# Fitting a minibinder to a bacterial DUF86 protein

An arginine stands among leucines and isoleucines on the helical surface of our target, a bacterial DUF86 domain-containing protein, placing a positive charge beside hydrophobic side chains. The binder facing it is a 66-residue minibinder with three helices.

Target sequence: MQLNERDKSYIYDMLTYSNEIIDIIKDENHASFLSNRVKRLAVERLIEIIGEAANHISEEVINKNDDIPWSKIIGLRNKIVHDYGEILTDRIWLIASKSIPELINLLNSKKFI

Starting binder: SERERFLESFARKVKKLSDEQLKDQYDFAVDAFQFLLSNPFAKPESISDELAVALILLAEIIRRNA

Predicted starting complex, target first:
């Protein structure tokens, strides 16, 4: 599938930052991640950036790839709420450890890049 | 197990959420679950983890409105 350069750039950003999350947490488990505020804050920001990039994807790409849940990906930027303490960290851990790897697999399967 | 400890700890933290926070976290968990459920590459254990989180949040919503 051929994309225009703007859509390519946003998908490249989504993949790049998703892989950065994987690298940040690769030596962590739930308990160690809870105690690492620096990694938590970095992953939170990367999740927000991934959602923002998805929000810029053209309707043409979205409509041709409706098997990708674009609205859920975009929603990631809106669900990071400050000051929920450990509950937010638990949620970020699941997103980073479970959803992000599957997002990478999904985007790669489409061969956008 | 690590999963059991995670879910038990999560359930305790959920009881401390305000009603607004609880609704926001439930909506977020449903979105994460639906993302994984609609993804043909998602592993069953990832789907199960997000479902468990959503159910814990829902149970607390129900308990508060009982």
């Amino acid at each position: 599938m051929q994309l225009n350069e703007r859509d390519k750039s946003y998908i490249y950003d989504m993949l790049t930052y998703s892989n950065e999350i994987i690298d940040i947490i690769k030596d962590e488990n739930h308990a160690s991640f809870l105690s690492n505020r620096v990694k938590r804050l970095a992953v939170e920001r990367l999740i927000e950036i991934i959602g923002e990039a998805a929000n810029h994807i053209s309707e043409e790409v979205i409509n041709k790839n409706d098997d990708i849940p674009w609205s859920k990906i975009i929603g990631l930027r809106n669900k990071i709420v400050h000051d929920y303490g450990e509950i937010l960290t638990d949620r970020i851990w699941l997103i980073a450890s479970k959803s992000i790897p599957e997002l990478i697999n999904l985007l790669n399967s489409k061969k956008f890049i | 197990s690590e999963r059991e400890r995670f879910l038990e700890s999560f359930a305790r933290k959920v009881k401390k959420l305000s009603d607004e926070q609880l609704k926001d976290q439930y909506d977020f968990a449903v979105d994460a679950f639906q993302f994984l459920l609609s993804n043909p590459f998602a592993k069953p254990e990832s789907i199960s983890d997000e479902l468990a989180v959503a159910l814990i949040l829902l149970a607390e919503i129900i308990r508060r409105n009982a």

All structures and outcomes here are computed, so every statement about binding is a prediction drawn from a modelled interface, with no measurement behind it.

That arginine is the target's Arg91. The binder's first helix lies against target Ile87 and Asp90, its second runs from target Tyr84 toward Pro69, and its third faces target Arg91, Leu94 and Lys98. Mutations are always in the binder, and each mutant is compared with the parent, the best design so far.

## 1. A29P, D31N and F35Y

With A29P, D31N and F35Y together in the second helix, the mutant ranks lower than the parent. Originally, Ala29 grazes target Arg91, Asp31 forms a salt bridge with target Lys72, and Phe35 nestles among the target's Pro69, Lys72, Ile73, Ser99 and Leu103. The mutant has no reliable pose. Proline may disrupt the helix, asparagine removes a charge, and tyrosine brings a hydroxyl into a largely nonpolar pocket, but these effects cannot be separated.

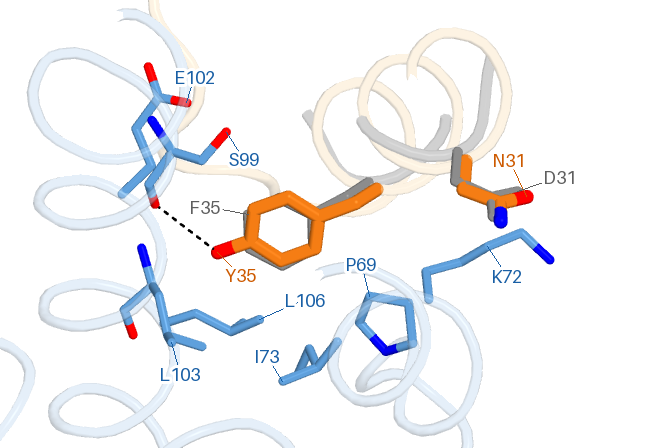
F35Y and D31N near target Pro69, Lys72, Ile73 and Leu103, with old side chains gray, new ones orange and target residues blue. Throughout, dashed lines are the polar contacts of just the one model drawn; the discussion ignores those that don't recur across predictions.

## 2. F6T, F28L and K43R

The modelled interface deteriorates when F6T, F28L and K43R are combined. In the parent, first-helix Phe6 rests on target His30, Asp90 and Leu94, and second-helix Phe28 on target Lys79, Arg91 and Ile95. The loop residue Lys43 only brushes target Glu102. No trustworthy placement emerges for the mutant. Losing aromatic bulk is a plausible cause, though no single mutation can be blamed.

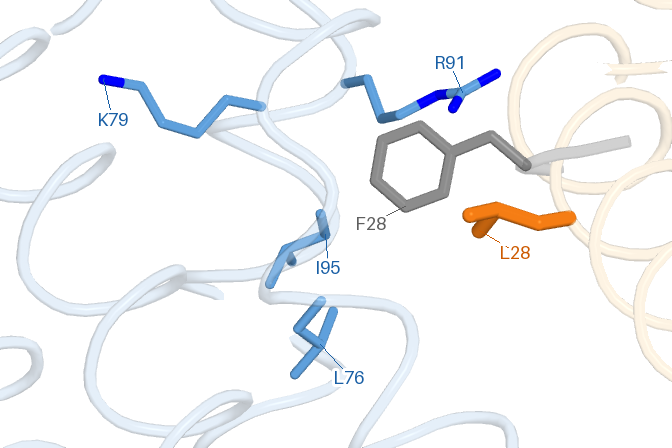
F28L beside target Leu76, Lys79, Arg91 and Ile95.

## 3. F6L, Q25W and F28H

The combination of F6L, Q25W and F28H is predicted to be harmful. It replaces the same phenylalanines and puts a large ring at second-helix position 25, where glutamine hardly reaches target Tyr84 and Arg91. Again the pose is uncertain. Leucine is smaller than phenylalanine, histidine is more polar, and tryptophan may crowd its neighbours. Any of these could contribute.

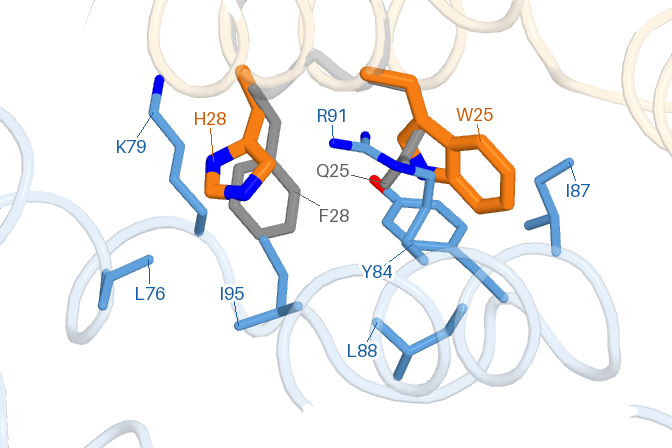
F28H and Q25W laid onto the parent's pose, near target Leu76, Tyr84, Arg91 and Ile95.

## 4. K13R

K13R, in the first helix, leaves predicted affinity about the same. Lysine packs against target Glu86, Ile87 and Asp90 and forms salt bridges with the acidic pair. Arginine keeps those bridges, though it no longer packs against Asp90. Either positive side chain appears to suit this patch, and the parent keeps lysine.

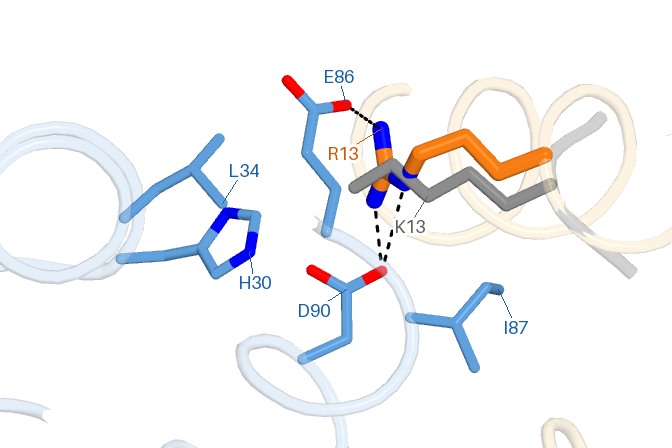
K13R with target Glu86, Ile87 and Asp90.

## 5. L36M

The second-helix mutant L36M ranks level with the parent. Leucine lies against target Glu102, whereas the more flexible methionine settles on target Lys98 and Ser99. Elsewhere, binder Ser46 gains a hydrogen bond to Glu102, and binder Glu50 loses its packing on target Leu94. The exchanges seem to balance, and leucine stays.

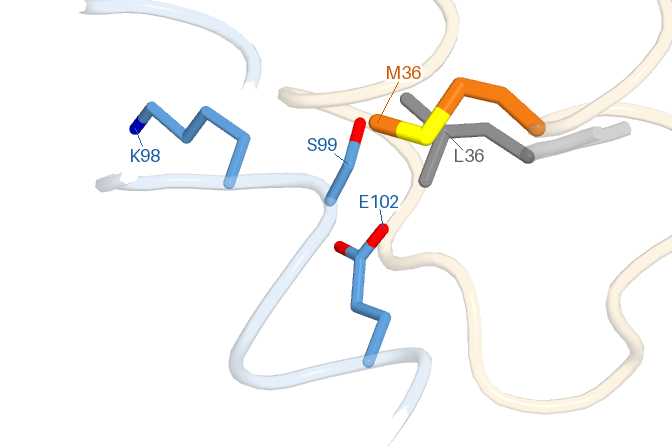
L36M near target Lys98, Ser99 and Glu102.

## 6. Q25I

With Q25I, predicted affinity is higher. Where the second helix's glutamine only skims target Tyr84 and Arg91, isoleucine packs against both. A tyrosine ring and the hydrocarbon stem of an arginine offer nonpolar surface, which probably suits a compact hydrophobic side chain better than an amide. This mutant becomes the parent.

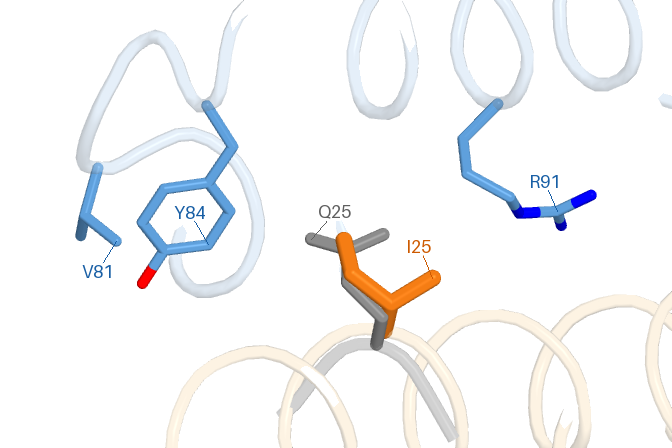
Q25I beside target Val81, Tyr84 and Arg91.

## 7. E45D

E45D, in the third helix, is predicted to be harmless but brings no gain. Glutamate forms a salt bridge with target Lys98, while the shorter aspartate makes no lasting contact. This bridge seems dispensable, perhaps because binder Asp49 also pairs with that lysine. The parent keeps glutamate.

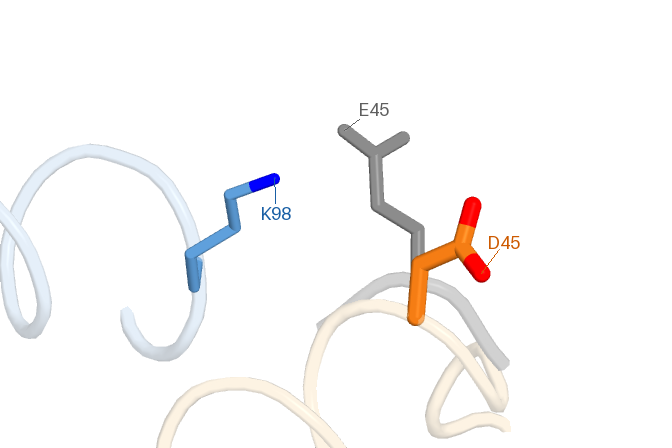
E45D and target Lys98.

## 8. V53N

The modelled interface improves with V53N. In the third helix, valine packs against target Arg91 and Leu94, and asparagine exchanges that packing for a hydrogen bond to Arg91. An amide oxygen is a good partner for arginine's charged tip, which may explain the gain even though binder Ala42 and Lys43 lose their contacts with target Glu102. Asn53 is carried forward.

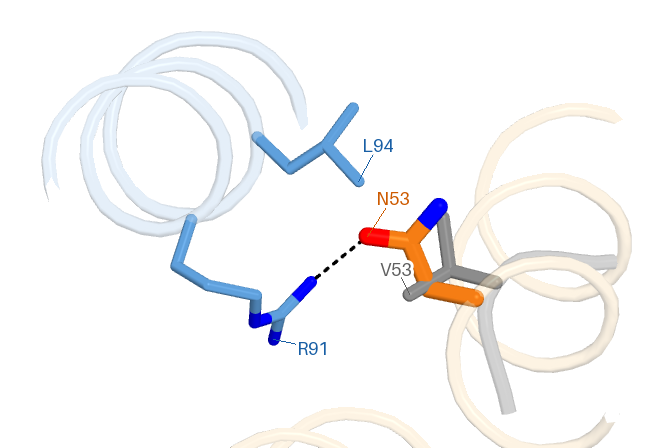
V53N next to target Arg91 and Leu94.

## 9. D49A

For D49A, predicted affinity is far lower. The third helix's Asp49 forms a salt bridge with target Lys98, which alanine cannot supply, and the mutant cannot be placed with confidence. Since position 45 gives up its bridge to the same lysine without penalty, the location of the charge seems to matter. Asp49 stays.

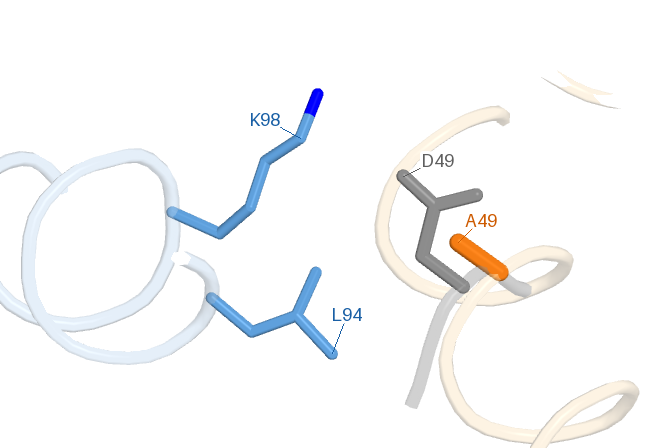
D49A with target Leu94 and Lys98.

## 10. S38A

S38A ranks higher than the parent. At the end of the second helix, serine has only glancing contact with target Asp67 and Pro69, whereas alanine packs against the proline. A methyl group plausibly suits that nonpolar ring better than a hydroxyl does, and alanine also favors helices. Binder Asp24 now meets target Tyr84, and binder Ala42 regains target Glu102. The mutation joins the parent.

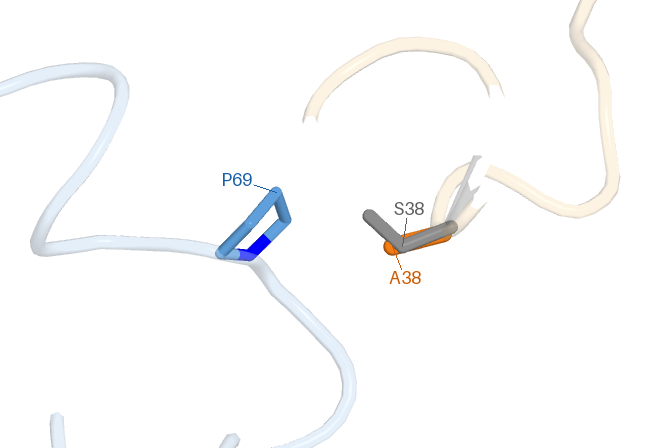
S38A beside target Pro69.

## 11. F28S

Predicted affinity is lower for F28S. The second helix's phenylalanine packs against target Lys79, Arg91 and Ile95, but serine scarcely reaches Arg91 and Ile95. Contacts rearrange around it: the salt bridge to Lys79 passes from binder Asp31 to Asp24, and binder Ile25 loses target Ile87. Tested alone, this mutation suggests that the position needs nonpolar bulk, consistent with the earlier mutants carrying leucine or histidine here. Phe28 remains.

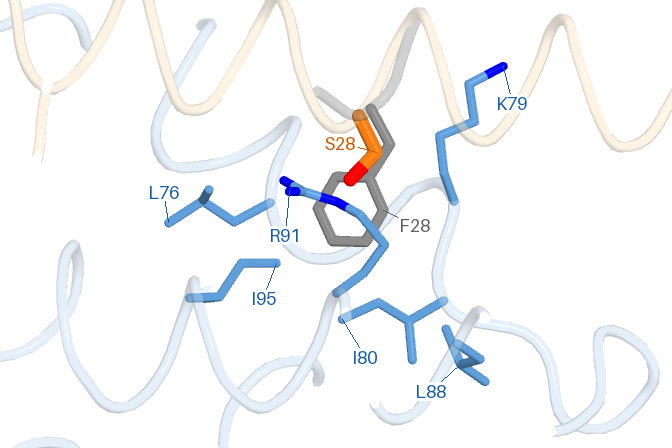
F28S among target Leu76, Lys79, Ile80, Leu88, Arg91 and Ile95.

## 12. A42V

The modelled interface deteriorates sharply with A42V. Ala42 sits in the loop between the second and third helices, against target Glu102. The valine mutant has no dependable pose, so its contacts cannot explain the result. A branched side chain may be too bulky here or may distort the loop. Alanine is retained.

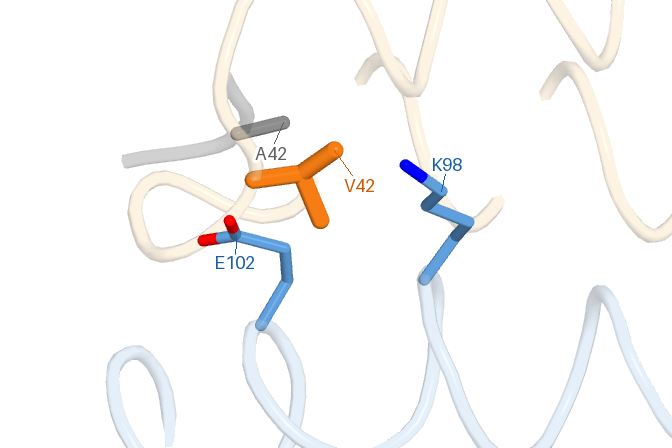
A42V laid onto the parent's pose, near target Lys98 and Glu102.

## 13. D49A

Made again, now in the parent carrying Ala38, D49A ranks far lower. This time a pose is available, but it has shifted. The salt bridge to target Lys98 is gone, and alanine holds no stable contact. Farther away, binder Phe6 loses target Asp90 and Leu94, and binder Asp24 loses target Tyr84. The bridge may therefore help position the whole binder. The parent is unchanged.

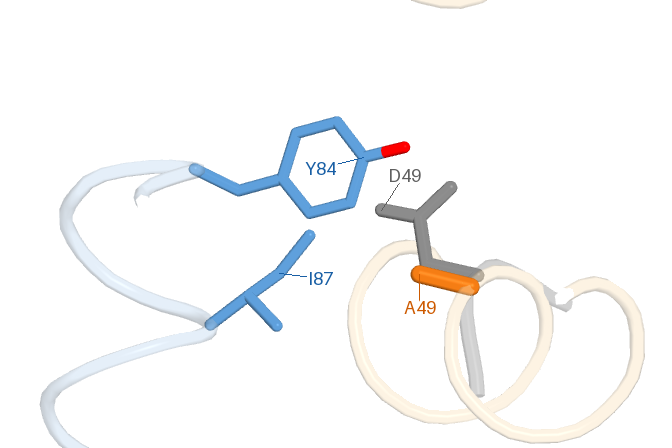
D49A, with the parent laid onto the new pose and target Tyr84 and Ile87 drawn.

## 14. E50D

E50D is predicted to be very harmful. From the third helix, glutamate forms a salt bridge with target Arg91 and lies against target Leu94. Aspartate keeps the charge but is a methylene shorter, and the mutant yields no convincing pose. Reach probably matters here, although the same shortening is tolerated at position 45. Glu50 stays.

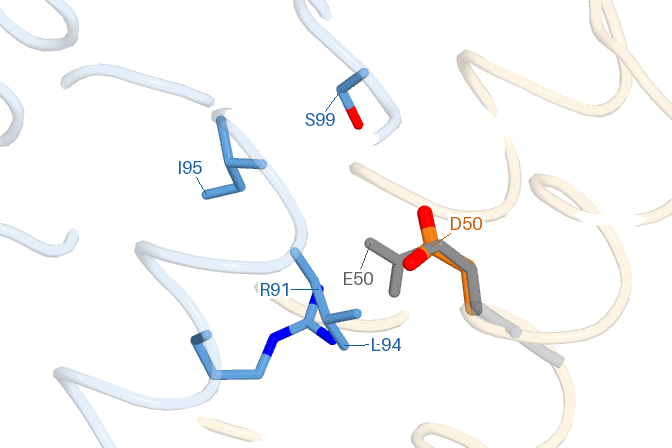
E50D near target Arg91, Leu94, Ile95 and Ser99.

## 15. A32V, N39V and A54V

Together, A32V, N39V and A54V give higher predicted affinity. In the second helix, Ala32 only grazes target Arg91 and Ile95, whereas Val32 packs against Ile95. In the loop, Asn39 hydrogen-bonds to the backbone of target Glu102 and touches target Leu106; Val39 gives up the bond and packs against both. Position 54, in the third helix, has no persistent target contact before or after.

Elsewhere, binder Val14 reaches target Ile87, and binder Ser46 gains hydrogen bonds to Glu102 and the backbone of target Lys98. The binder's Phe6, Phe28 and Phe35 each lose some packing. Better hydrophobic filling is a reasonable explanation, but no one valine can take the credit. All three are carried forward.

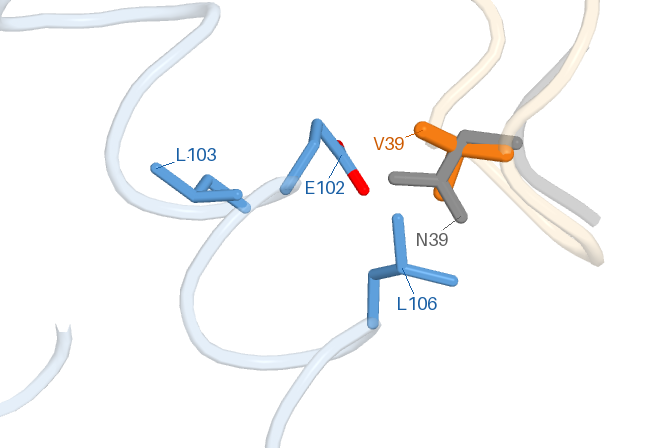
N39V beside target Glu102, Leu103 and Leu106.

## 16. D49A

In this new parent, D49A again leaves predicted affinity far lower. Asp49 here packs against target Leu94 as well as pairing with target Lys98, and with alanine no credible pose is found. The added valines evidently do not compensate, so aspartate is kept.

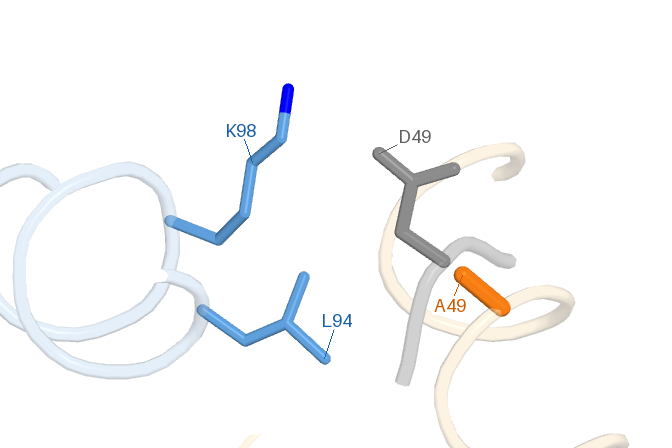
D49A alongside target Leu94 and Lys98.

## The best design and what the target wants

The best design carries Q25I, A32V, S38A, N39V, V53N and A54V. It ranks far higher than the start, and its interface is predicted with confidence.

Final binder: SERERFLESFARKVKKLSDEQLKDIYDFAVDVFQFLLAVPFAKPESISDELANVLILLAEIIRRNA

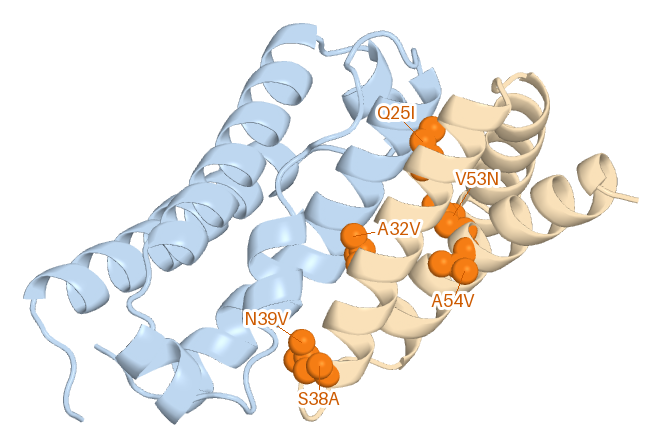
The final complex, with the target pale blue, the binder pale orange and side chains that differ from the start as orange spheres.

The predictions favor precisely placed polar groups on the binder's third helix: Asp49 for target Lys98, and Glu50 and Asn53 for target Arg91. On the first helix, either lysine or arginine at position 13 suits target Glu86 and Asp90.

Along the second helix they favor nonpolar side chains of suitable size: Ile25 against target Tyr84, Ile87 and Arg91, Phe28 against target Leu76, Ile80 and Ile95, and Ala38 against target Pro69. Binder Val32 and Val39 are supported only as part of a group. The binder's Phe6, Phe10 and Phe35 also pack in the final model, and its Asp31 pairs with target Lys72, but none is tested alone.

The changes to avoid, according to these models, are removing the binder's charge at position 49, shortening Glu50, replacing Phe28 with a small polar residue, and enlarging Ala42 to valine.